Interviewer: The target is anthranilate synthase, with this sequence: MRVLVIDNYDSFVYNLYQRLGELGAKPTVVRNDAVTLEDVRRLDPDALVLSPGPGRPENSRDFGVCHDVLREVSPGVPTLGVCLGHQGIGVAFGARVVHARTIRHGKASEIRHDGRTIFEGLPNPLVGGRYHSLAVDAIVATELEVSATAEDGEIMGVRHRRHPIEGLQFHPESILTPDGPAILRNFLGGVRR

The starting design is a 63-residue minibinder: GSRIIEVQAYEKKLPSGEIVVVIGVVYRDKSGIERMRTWEYKDVDAKEAERLLDKHIKEIQAQ

Where do they meet?

Designer: The binder's first strand runs past target residues S11, F12 and Y131, with binder A9 making backbone hydrogen bonds to target Y131, S174 and I175. The binder's helix lies against the target strand from H105 to A108. All structures and outcomes here come from computation, not from experiment.

Interviewer: Binder L53, in the helix, rests on target G106. Is there any binding benefit from L53I?

Designer: No predicted benefit, and no harm. Isoleucine still meets G106, and binder A46 picks up target L176. A similarly sized hydrophobic side chain seems to serve equally well. The starting design remains the current lead.

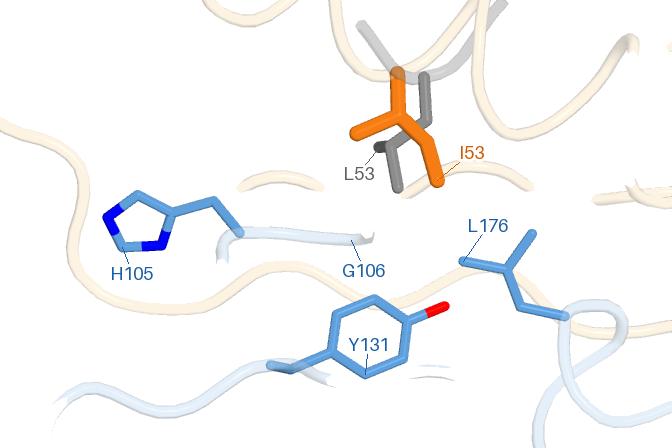
L53I beside target H105, G106, Y131 and L176, with the old side chain gray, the new one orange and target residues blue. Dashes in these pictures mark polar contacts in a single prediction; the text counts only contacts that most of the models share.

Interviewer: On the first strand, binder E11 forms a salt bridge with target R19 and touches I175. Would E11Y make the binder better?

Designer: Probably not; it looks worse. Tyrosine keeps the I175 contact, which binder A46 now shares, but the salt bridge goes. A bulky, uncharged ring may be a poor fit here.

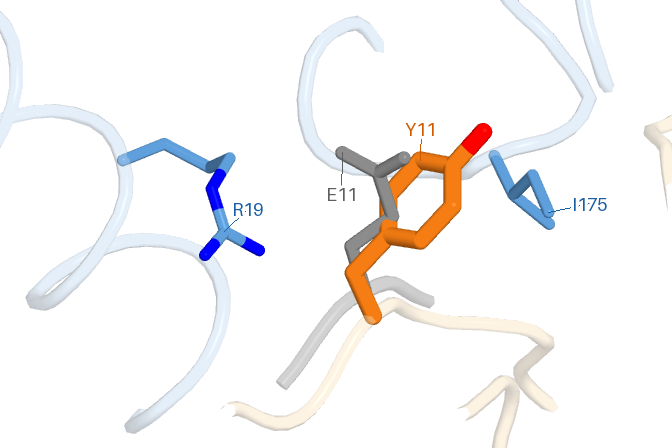
E11Y with target R19 and I175.

Interviewer: Binder I57, in the helix, leans on target H105. Is I57V likely to make the binder stickier?

Designer: No, predicted binding is unchanged. Valine still reaches H105, so isoleucine's extra carbon appears dispensable.

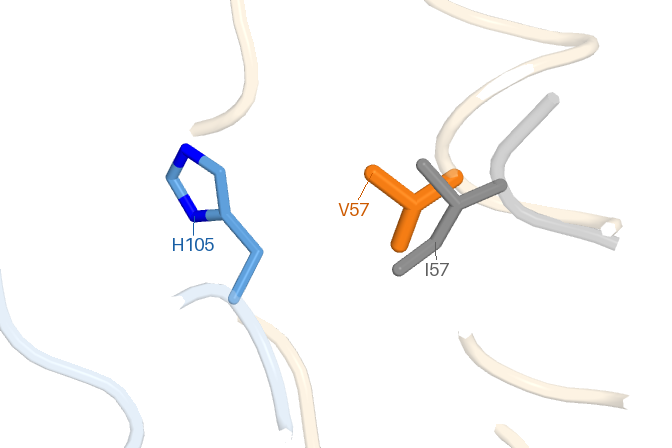
I57V with target H105.

Interviewer: Binder Q8, in the first strand, sits against target F12 and Y131 and hydrogen-bonds to Y131, E173 and S174. Is binding preserved, improved or reduced following Q8A?

Designer: Greatly reduced, by prediction. This candidate cannot be placed reliably on the target, so its contacts are unknown. Alanine is probably too small to fill the space between those aromatic rings.

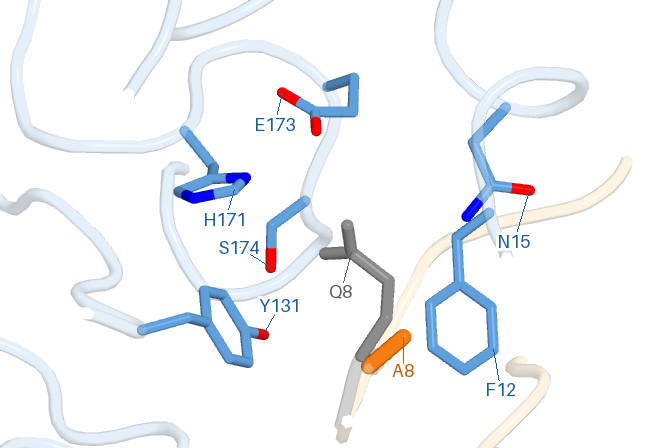
Q8A laid onto the earlier design's pose, with target F12, Y131, E173 and S174.

Interviewer: Binder Y10, in the first strand, contacts target F12 and N15, while binder A46, in the helix, only grazes target I175, L176 and P178. Would swapping the current lead for a candidate with Y10F and A46L improve our hit?

Designer: No, it is a predicted setback. F10 keeps both partners and L46 settles against L176 and P178, but binder E11 loses target I175. Either the missing hydroxyl or the added bulk could be responsible.

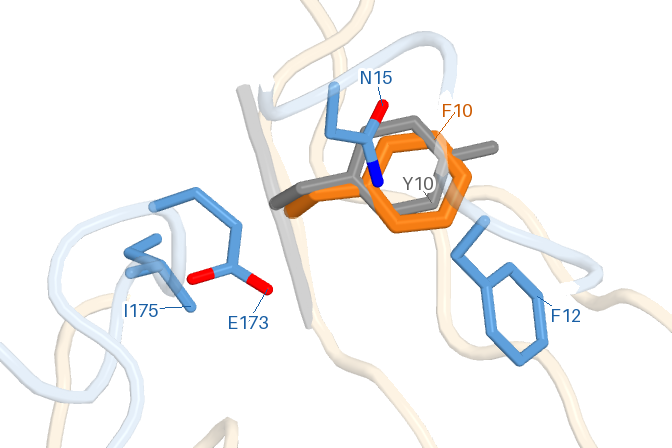
Y10F with target F12, N15, E173 and I175.

Interviewer: Binder E11 still pairs with target R19 and touches I175, and binder V26, on the second strand, contacts target F12. Any binding benefit from E11R with V26H?

Designer: Yes, a predicted benefit, and this candidate becomes the current lead. R11 forms a salt bridge with target E22 and lies against R19 despite their like charges. H26 trades F12 for contact and a hydrogen bond with target S11. Either new polar pairing could help, but their effects cannot be separated here.

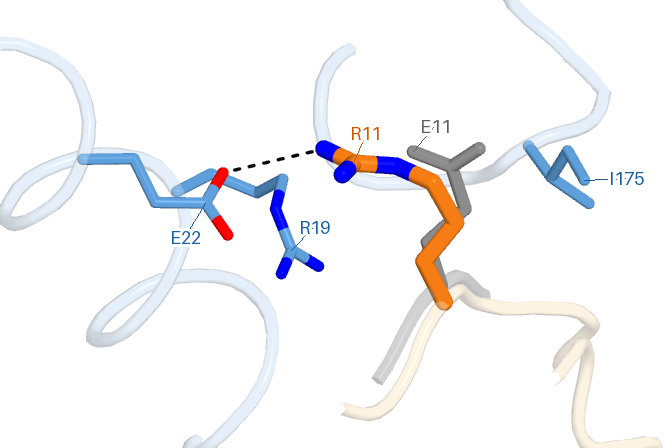
E11R with target R19, E22 and I175.

Interviewer: Binder I5, early in the first strand, has no consistent target contact. Would I5L make the binder better?

Designer: Probably not; it looks unchanged. Leucine finds no steady partner either, which may be why the change matters little.

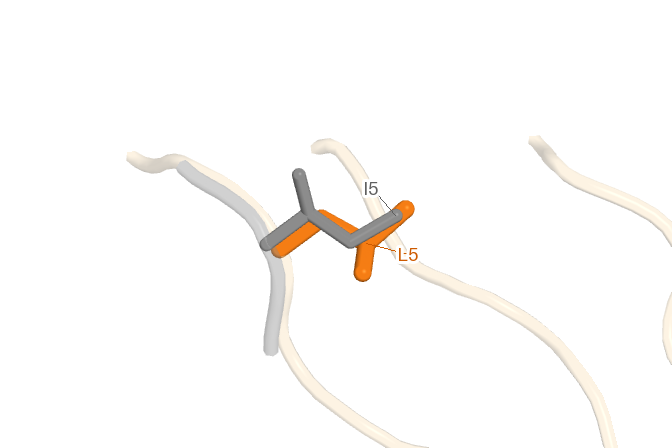
I5L, with no target residue near enough to draw.

Interviewer: Binder H26 hydrogen-bonds to target S11. In the helix, binder E50 lies against target K107 and A108 and hydrogen-bonds to the A108 backbone. Are H26N and E50M together likely to make the binder stickier?

Designer: No, it is expected to be less sticky. N26 keeps the S11 bond, and M50 keeps both neighbours while adding target L176. Binder I4 and A46 also gain target H105 and L176, respectively. However, methionine loses the bond to A108, a plausible cause, although H26N may contribute.

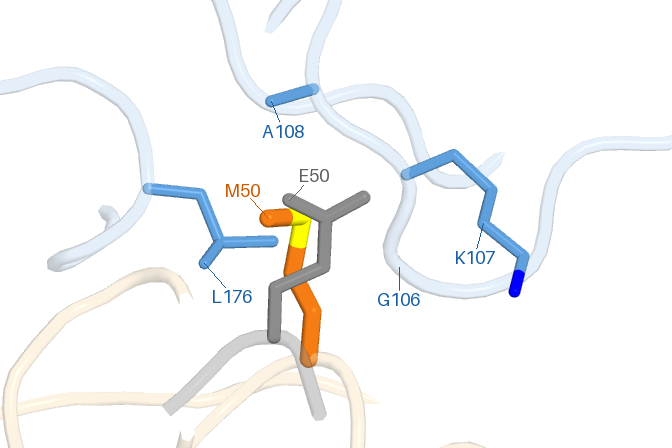
E50M with target G106, K107, A108 and L176.

Interviewer: Staying with binder H26 and its contact with target S11, is binding preserved, improved or reduced following H26S alone?

Designer: Reduced, in the prediction. Serine hardly reaches S11. Binder R11 also stops resting on target R19, as does binder E50 on target A108. Being polar seems insufficient at position 26 without the length to span the gap.

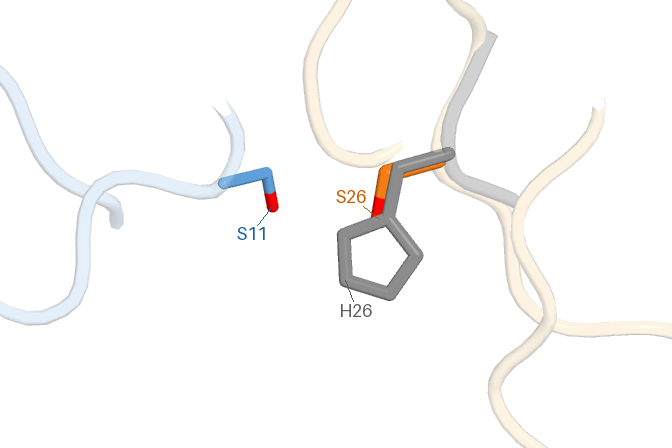
H26S with target S11.

Interviewer: In the current lead, binder L53 touches target Y131 as well as G106. Would switching to L53I now improve our hit?

Designer: No, it is predicted to be a lateral move. Isoleucine keeps G106 but loses Y131. Among other shifts, binder I4 gains target H105, and binder Q8 trades a hydrogen bond to target N15 for bonds to Y131 and S174. The gains and losses may cancel, and leucine stays.

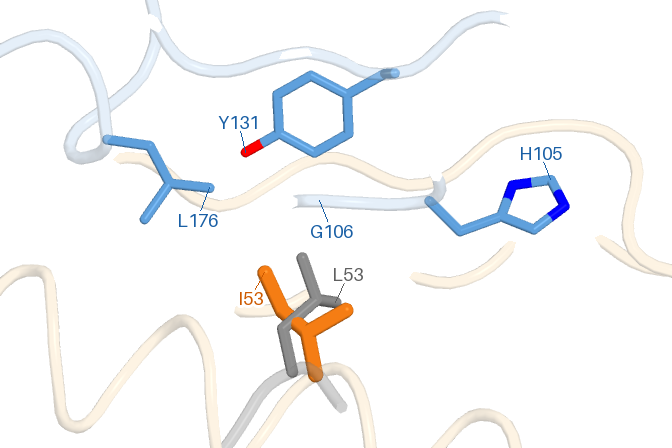
L53I with target H105, G106, Y131 and L176.

Interviewer: Binder E50 holds target K107 and A108, one helical turn from binder L53 on target G106 and Y131. Any binding benefit from E50S with L53F?

Designer: None. The pair is a large predicted liability. S50 hydrogen-bonds to the G106 backbone instead of A108, while F53 keeps leucine's partners and adds target L176. Losing glutamate's hold, accommodating a larger ring, or both could explain it.

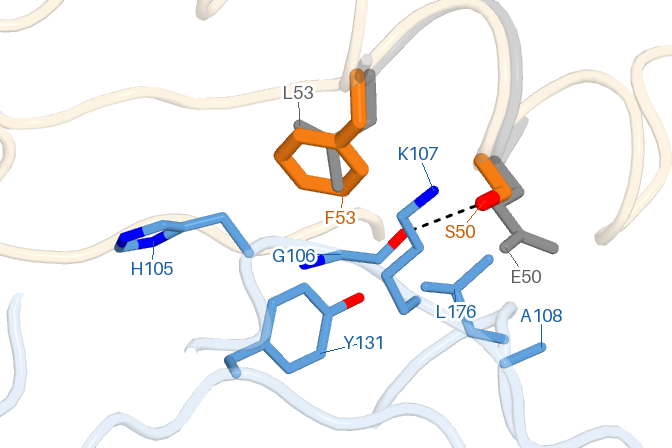
E50S and L53F with target G106, K107, A108, Y131 and L176.

Interviewer: Binder E6, in the first strand, sits near the like-charged target D10 and hydrogen-bonds to the side chain and backbone of S11. Binder E50 still bonds to target A108. Would E6F with E50N make the binder better?

Designer: Probably not; it looks far worse. No dependable bound arrangement emerges, so there are no new contacts to interpret. Phenylalanine removes the charge repulsion but cannot make glutamate's hydrogen bonds, and asparagine may fall short of A108. Neither change can be blamed alone.

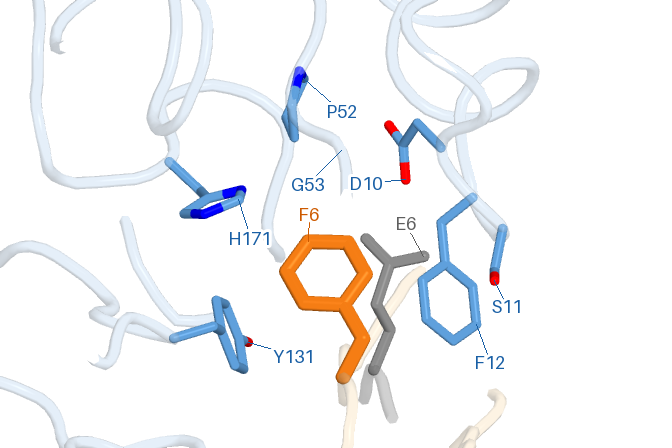
E6F with target D10, S11, F12, P52 and G53.

Interviewer: Binder I4, near the start of the first strand, just brushes target H105. Is I4L likely to make the binder stickier?

Designer: Yes, it is predicted to be stickier, and I4L joins E11R and V26H in the current lead. L4 now rests against H105. Leucine branches farther from the backbone, which may bring more of its surface to the histidine ring.

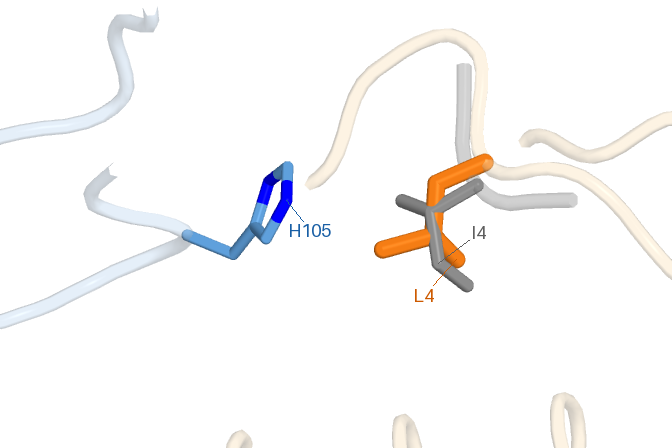
I4L with target H105.

Interviewer: Binder Q8 now contacts target F12, Y131 and E173, with hydrogen bonds to N15 and E173. Is binding preserved, improved or reduced following Q8L?

Designer: Improved, as modelled, so the current lead takes Q8L too. Leucine gives up those hydrogen bonds but touches target F12, Y131, H171, E173 and S174, while binder E6 loses contact with F12. Taken with Q8A, this suggests that filling the partly aromatic pocket matters more than hydrogen bonding within it.

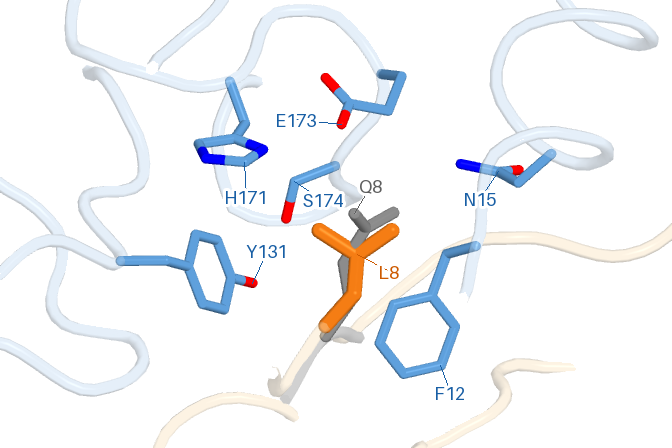
Q8L with target F12, N15, Y131, H171, E173 and S174.

Interviewer: Binder H56, in the helix, has no lasting contact with the target. Would swapping the current lead for the H56L candidate improve our hit?

Designer: No, the prediction is a lateral change. Leucine makes no stable contact either, so it presumably adds little to the interface. Histidine stays.

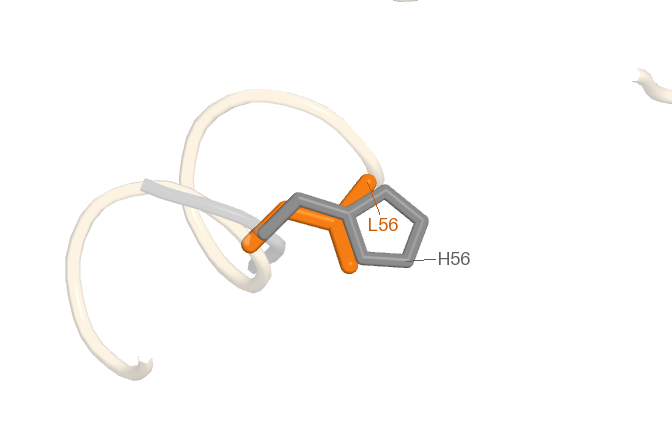
H56L, with no target residue near enough to draw.

Interviewer: Which design comes out best overall?

Designer: The one carrying I4L, Q8L, E11R and V26H, which has a confidently modelled interface and is predicted to bind far better than the start: GSRLIEVLAYRKKLPSGEIVVVIGVHYRDKSGIERMRTWEYKDVDAKEAERLLDKHIKEIQAQ

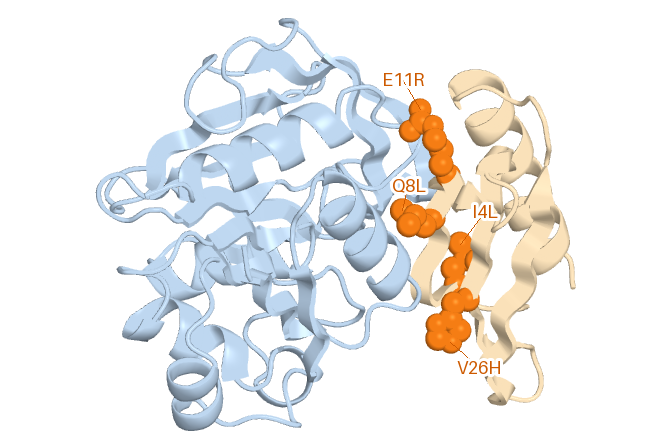
The final complex, with the target pale blue, the binder pale orange and side chains that differ from the start as orange spheres.

Interviewer: What does this target want from a binder?

Designer: The predictions favor a strand held by backbone hydrogen bonds at binder A9, with leucine at position 8 filling the space by target F12 and Y131, and leucine at 4 against target H105. They favor histidine at 26, reaching target S11, together with arginine at 11. That arginine's salt bridge to target E22 is absent from the final model, so its own contribution is uncertain.

They also favor keeping the binder's glutamates at 6 and 50, which hydrogen-bond to target S11 and A108, though that evidence comes from paired changes. Along the helix, binder D54 pairs with target K107, and positions 53 and 57 tolerate similar aliphatic side chains. The predictions argue against alanine at 8, serine at 26, tyrosine at 11, and the combinations of Y10F with A46L and E50S with L53F.